This site on a phage protein asks a binder to cover exposed hydrophobic side chains while accommodating the charged groups scattered among them, across both helices and loops. Burying nonpolar surface generally pays, but stripping water from a polar group is costly unless it gets a new partner.

The binder is an 82-residue helical minibinder. All structures here are modelled, and every effect on binding comes from calculation rather than experiment.

Target sequence: MRDDQIEKEIQAKGLNSPRLTPDAIDEWIVGEQYHRFPNTTTTVCCLSLKNGFNVTADSACVSPENFDEEIGRQVARDKAKGKVWELEGYRLKQALHEGRMTEAGGD

Starting binder: SEEKEEKDAQLLEYAQVRAENMMIRVEFYKEGLIFREDIISYIESEMERVERMLEKYEEYPKAYEFLEEWYEELEEILEEVQ

Backbone model:
Amino acid sequence: MRDDQIEKEIQAKGLNSPRLTPDAIDEWIVGEQYHRFPNTTTTVCCLSLKNGFNVTADSACVSPENFDEEIGRQVARDKAKGKVWELEGYRLKQALHEGRMTEAGGD
Amino acid sequence: SEEKEEKDAQLLEYAQVRAENMMIRVEFYKEGLIFREDIISYIESEMERVERMLEKYEEYPKAYEFLEEWYEELEEILEEVQ
């Protein structure tokens, strides 16, 4: 589906359905938890979403003594947030698809 | 040194993850899922962060080289969006 075709379908179907916005993604995240495994380079982030879904990701470095713990947390969080962006993108695409299917013979 | 090489690797991973996330957003913009003003804001904020990292981490060659290439790519993407 081309970009202008997607926009036309959104307007034609009265779908003021949200595009992906910075605020929308951040509002879905209602919790964040971290765990650093002692004597390893692994930091895990768990992001909790409003609907109860949990998204996890991890980061690693070579040495815990030289490890910047804040960077490790930021890497893990950013990886998990990337997954949230992908989940929201999938959801929006699915909503658009379902709108096309309810217009029999249209596409 | 081994300590410096380990920090370089950590910084490289950080930069790579941020770049992957930005490219996810760029793809969504191309699909019409992100407003033009929002993707421009994302790109500009990332360019500012990359500039700060380039100034701060000059002594970390792998991360620095990646950040230089990523900054050039961000400039190209910004021009295409505008």
């Amino acid at each position: 589906m081309r970009d202008d075709q997607i926009e036309k379908e959104i307007q034609a179907k009265g779908l003021n359905s949200p595009r992906l916005t910075p605020d929308a993604i951040d509002e879905w995240i209602v919790g964040e938890q971290y765990h650093r495994f002692p004597n390893t380079t692994t930091t895990v982030c768990c992001l909790s979403l409003k609907n109860g879904f949990n998204v996890t990701a991890d980061s690693a470095c070579v040495s815990p003594e030289n490890f910047d713990e804040e960077i490790g947390r930021q890497v893990a969080r950013d990886k998990a947030k990337g997954k949230v962006w992908e989940l929201e993108g999938y959801r929006l695409k699915q909503a658009l698809h379902e709108g096309r299917m309810t217009e029999a013979g249209g596409d | 040194s081994e300590e410096k090489e380990e920090k370089d690797a950590q910084l490289l991973e950080y930069a790579q993850v941020r770049a992957e996330n930005m490219m996810i957003r760029v793809e969504f913009y191309k699909e019409g899922l992100i407003f033009r003003e929002d993707i421009i804001s994302y790109i500009e904020s990332e360019m500012e962060r990359v500039e700060r990292m380039l100034e701060k981490y000059e002594e970390y060659p792998k991360a620095y080289e990646f950040l230089e290439e990523w900054y050039e790519e961000l400039e190209e993407i910004l021009e295409e969006v505008q």

The binder's first helix runs along the target from around Asn66, past Asp78 and Trp85, to Lys93. The following loop and second helix sit against target Arg19, Leu20 and Pro22. Each round is compared with the baseline, meaning the best design so far.

### Round 1: L11A

L11A is probably indistinguishable from the starting baseline in predicted binding. Binder Leu11, on the first helix, only grazes target Ile71, and alanine makes no lasting contact. Elsewhere, target Arg19 gains a salt bridge to binder Asp38 and loses a hydrogen bond to the binder's Gly32 backbone. The leucine seems to contribute little, but without a gain the baseline stays.

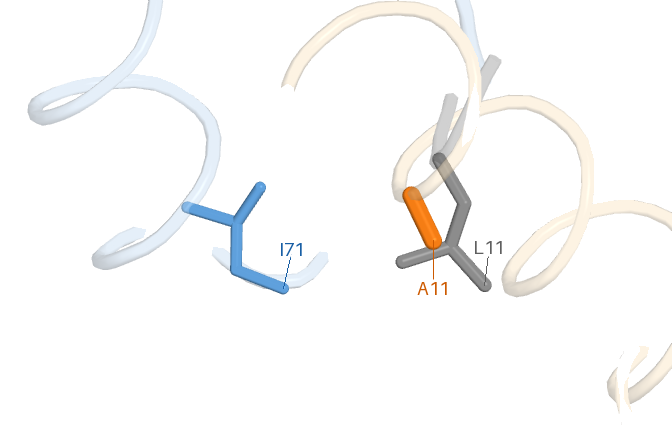
L11A beside target Ile71, with the old side chain in gray, the new one in orange and the target in blue. Dashes in these pictures mark polar contacts in a single prediction; the text goes by what most predictions agree on, which may be fewer bonds.

### Round 2: V17M

With V17M in place, predicted binding is weaker than for the baseline. Binder Val17, midway along the first helix, rests against target Asp78 and Lys79. The methionine variant cannot be placed reliably, so there are no new contacts to interpret. A longer side chain may simply not fit, and valine stays.

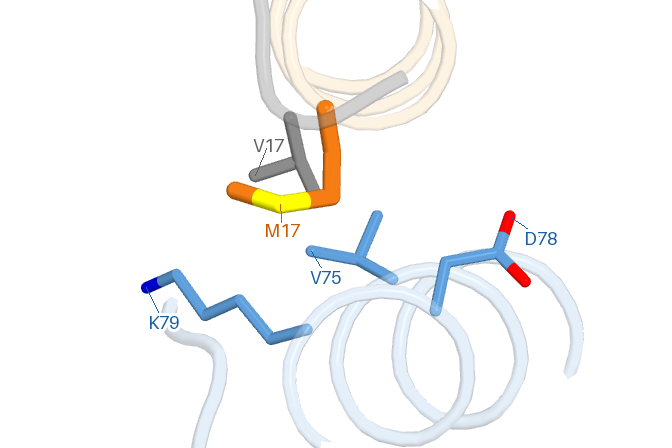
V17M with target Val75, Asp78 and Lys79.

### Round 3: V17R

V17R, at the same interface position, is predicted to disfavor binding. Arginine still touches target Lys79 but gives up Asp78, forming no salt bridge despite the opposite charge. Binder Glu6 also loses its hydrogen bond to target Asn66. My reading is that compact valine fits against the carbon portions of these charged residues better than a long side chain can, so Val17 remains.

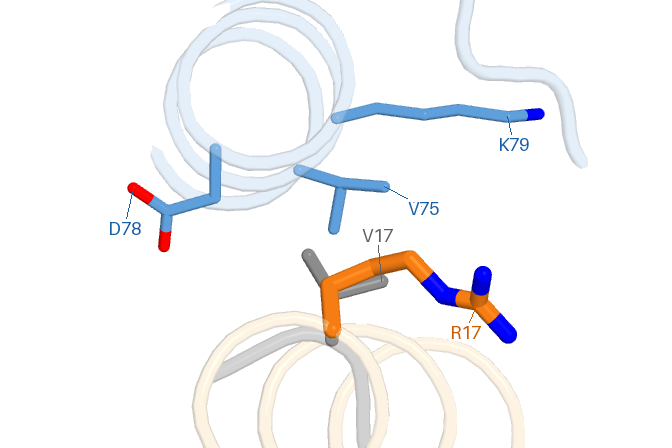
V17R with target Val75, Asp78 and Lys79.

### Round 4: F28Y

F28Y comes out as probably tighter than the baseline in the calculation. Binder Phe28, late in the first helix, lies against target Leu20, Trp85, Glu86 and Gly89. Tyrosine keeps all but Glu86 and adds a hydrogen bond to the backbone of target Trp85, while binder Leu11 settles against target Ile71. The likely benefit is a polar anchor added to a ring that still covers the hydrophobic patch. F28Y joins the baseline.

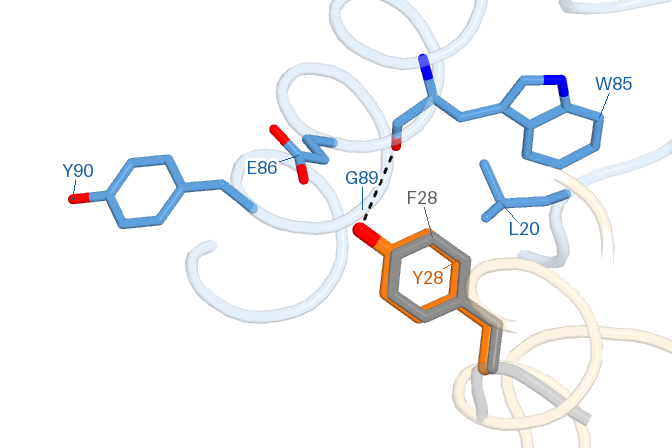
F28Y with target Leu20, Trp85, Glu86, Gly89 and Tyr90.

### Round 5: E20K

With E20K, computed binding is about the same as for the baseline. Binder position 20 is on the first helix, but neither glutamate nor lysine engages the target consistently. That probably explains why even a charge reversal passes unnoticed, and Glu20 is kept.

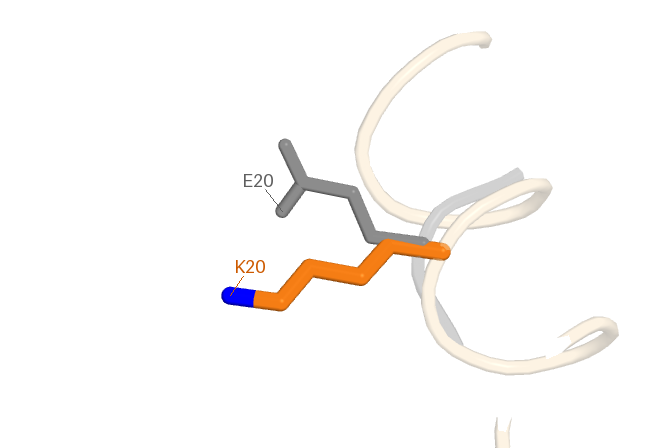
E20K, with no target residue near enough to be drawn.

### Round 6: D38K

D38K, in the binder's second helix, is predicted to favor binding. Binder Asp38 touches target Pro22, whereas lysine has no stable partner. Binder Lys7 and Gln10 pick up packing against target Ile71 and Cys61, respectively, but the binder's loop loses its backbone hydrogen bonds to target Arg19 and Leu20.

These contacts don't readily explain the gain. One possibility is that removing a negative charge near target Asp23 improves the local electrostatics. D38K is carried forward alongside F28Y.

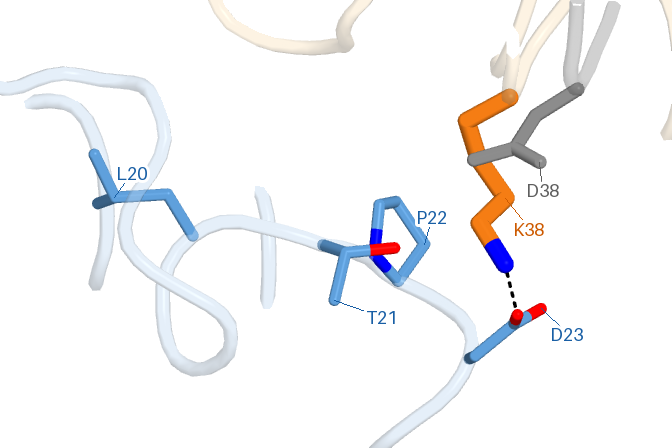
D38K with target Leu20, Thr21, Pro22 and Asp23.

### Round 7: F35S

The prediction for F35S is a probable tie with the baseline. In the current model, Phe35 in the binder's loop leans on target Ile10, and serine loses that contact without finding another. Shedding a whole aromatic ring at no evident cost suggests that this contact is peripheral. The mutation is not adopted.

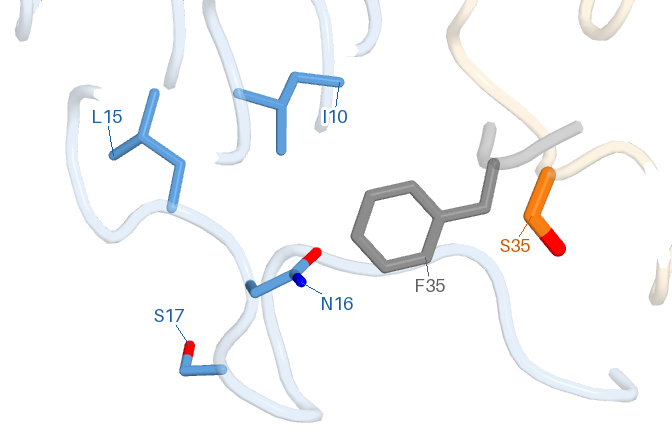
F35S with target Ile10, Leu15, Asn16 and Ser17.

### Round 8: L33F

With L33F in the loop, modelled binding is weaker than for the baseline. Binder Leu33 nestles against target Leu92 and Lys93. Phenylalanine keeps both, reaches target Leu96 and restores the main-chain hydrogen bond with target Leu20, while binder Ile34 meets target Trp85.

The contacts alone would suggest an improvement, so they don't account for the result. Perhaps the rigid ring fits less comfortably than leucine, which stays.

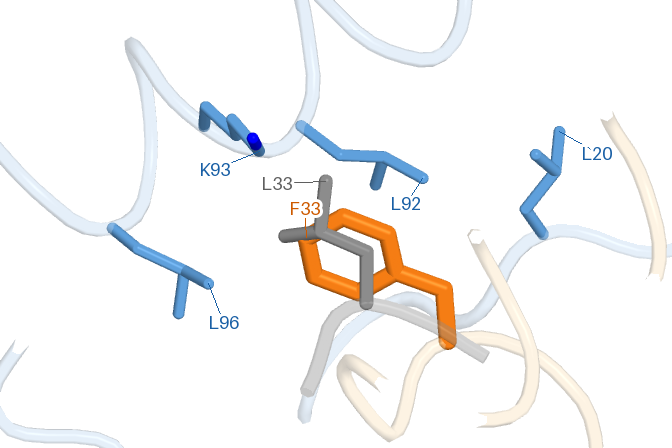
L33F with target Leu20, Leu92, Lys93 and Leu96.

### Round 9: R36K

R36K, in the second helix, has a neutral predicted influence on binding. Neither side chain holds a contact with the target, and the positive charge is conserved. Binder Gln10 slips away from target Cys61 and Phe67 without apparent penalty. The baseline keeps Arg36.

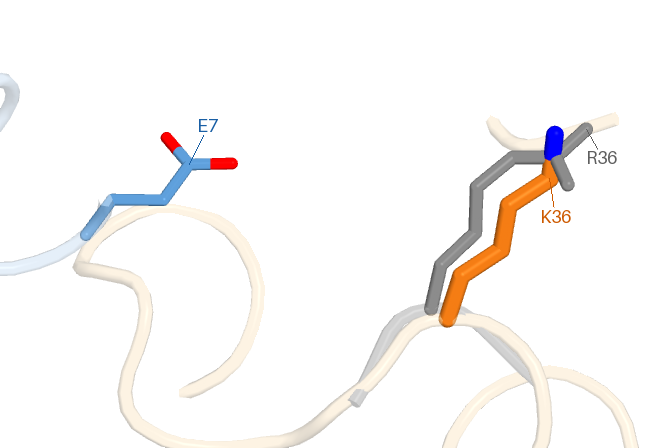
R36K with target Glu7.

### Round 10: V17Y

V17Y is computed to be probably looser than the baseline. Where binder Val17 touches target Asp78 and Lys79, tyrosine touches Val75 and Lys79. As with arginine, the packing against target Asp78 disappears. Three chemically different, larger replacements all fare worse, which points to size or shape as the constraint. Val17 is retained.

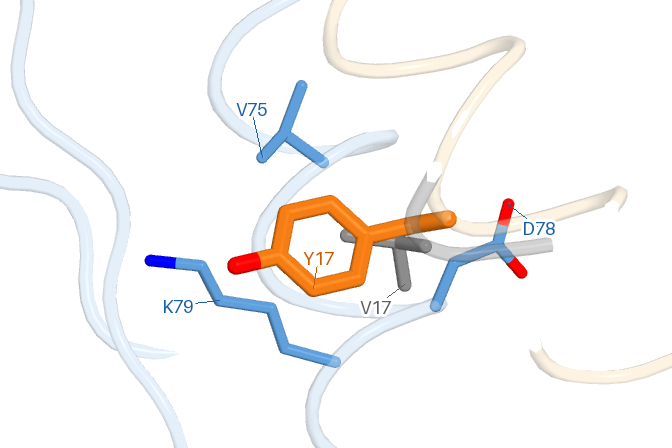
V17Y with target Val75, Asp78 and Lys79.

### Round 11: R18H

With R18H in place, binding is expected to be weaker than for the baseline. Binder Arg18, on the first helix, forms a salt bridge with target Asp78. Histidine still touches that aspartate and hydrogen-bonds to it, but it is shorter and mostly uncharged at neutral pH. The charge pairing is probably what matters, so Arg18 stays.

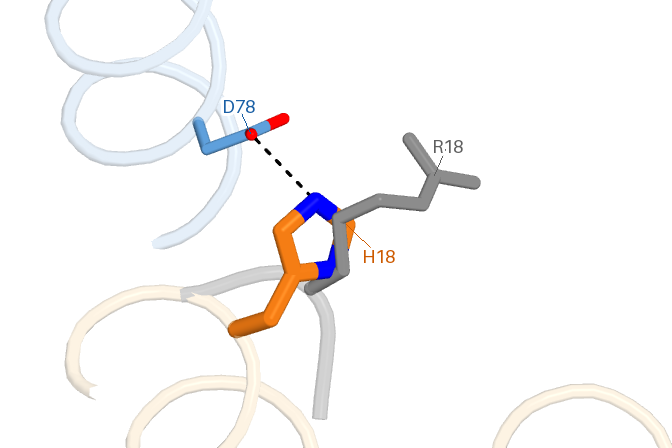
R18H with target Asp78.

### Round 12: L11F

L11F, toward the start of the first helix, is neutral for predicted binding. Phenylalanine lies against target Ile71, as leucine does. Binder Lys7 loses both its salt bridge to target Asp68 and its contact with Ile71, while the binder's Gly32 backbone regains a hydrogen bond to target Arg19. Taken with the alanine result, this suggests a position tolerant of size. Leu11 remains.

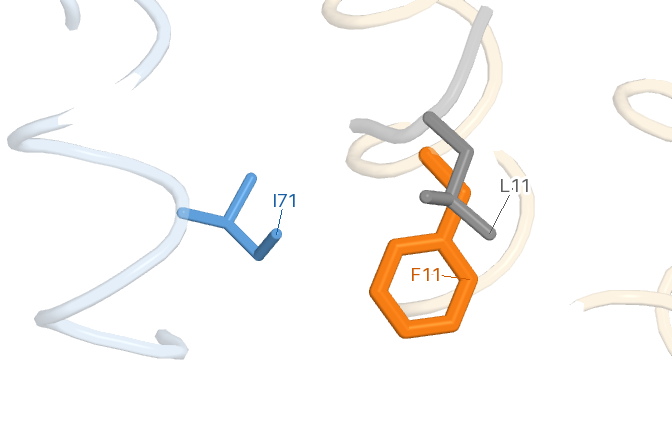
L11F with target Ile71.

### Round 13: R25A

R25A registers as probably tighter than the baseline in the prediction. Binder position 25, on the first helix, contacts target Trp85 as either arginine or alanine. The differences lie nearby: binder Ile34 now reaches target Trp85, binder Lys38 meets target Thr21, and binder Leu33 recovers its main-chain hydrogen bond with target Leu20.

Trimming a long, charged side chain to a methyl group plausibly lets the loop close in around the tryptophan, and alanine also suits a helix. R25A enters the baseline.

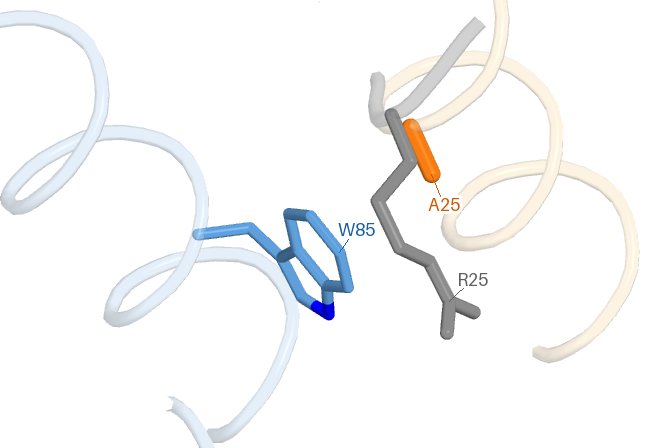
R25A with target Trp85.

### Round 14: A25S

With A25S, predicted binding falls below that of the new baseline. Serine touches target Trp85 just as alanine does, so the contacts don't separate them. A hydroxyl may be costly to bury against the ring, and serine is a poorer helix former. The position appears to prefer a side chain that is both small and nonpolar, and Ala25 stays.

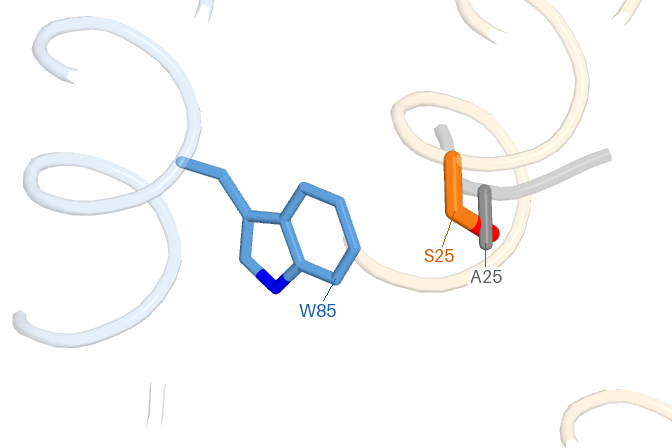
A25S with target Trp85.

### Round 15: E13K

E13K, on the binding face of the first helix, has no clear effect on computed binding. Binder Glu13 rests on target Val75 and forms a salt bridge with target Lys79. Lysine keeps the packing but puts two positive charges close together. The expected penalty doesn't appear, perhaps because water screens these flexible side chains. Glu13 is kept.

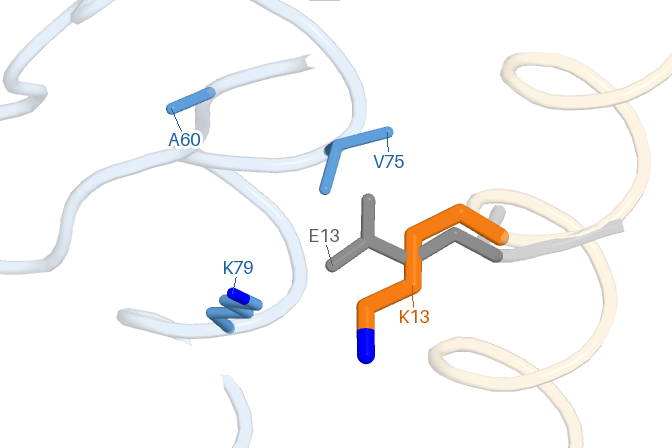
E13K with target Ala60, Val75 and Lys79.

### Round 16: I34L

I34L is probably looser than the baseline, according to the model. Ile34 in the binder's loop touches target Leu20 and Trp85, whereas leucine reaches only Leu20. Far from the loop, binder Glu2 also ends up near the like-charged target Glu65. Since the two side chains are isomers, the branch position probably decides whether the tryptophan is reached. Ile34 stays.

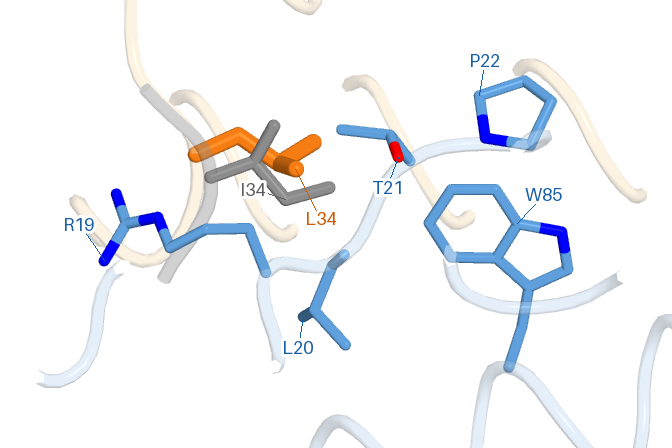
I34L with target Arg19, Leu20, Thr21, Pro22 and Trp85.

### What this target wants

The best design of the series is R25A+F28Y+D38K. Its predicted binding is far better than that of the starting binder, and its interface is modelled with confidence.

Final binder: SEEKEEKDAQLLEYAQVRAENMMIAVEYYKEGLIFREKIISYIESEMERVERMLEKYEEYPKAYEFLEEWYEELEEILEEVQ

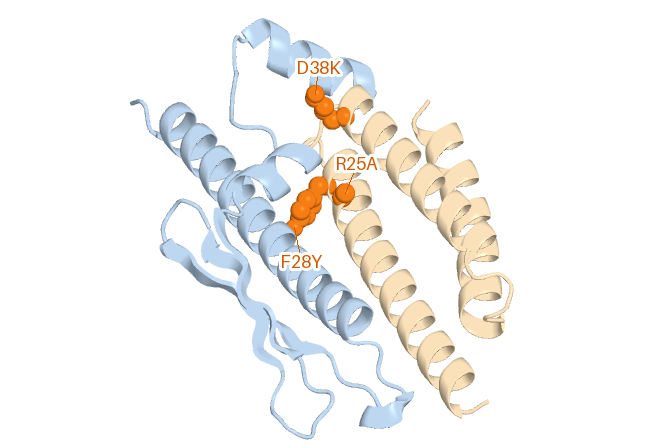
The final complex, with the target in pale blue, the binder in pale orange and the side chains that differ from the start as orange spheres.

The predictions favor a close, mostly nonpolar fit around target Trp85 and Leu20. On the binder, that means a small alanine at 25, a tyrosine at 28 that both packs and hydrogen-bonds to the target backbone, and a beta-branched isoleucine at 34, with Leu33 covering target Leu92 and Lys93. Around target Asp78, they favor the binder's compact Val17 and positively charged Arg18. Lysine is preferred to aspartate at binder position 38, though the reason is uncertain.

The substitutions to avoid, by the same predictions, are larger side chains at binder positions 17 and 33, histidine at 18, arginine or serine at 25, and leucine at 34. Binder positions 11, 13, 20, 35 and 36 tolerate the mutations tried, so the modelled interface seems to depend mainly on the fit around target Trp85 and the packing and charge pairing at target Asp78.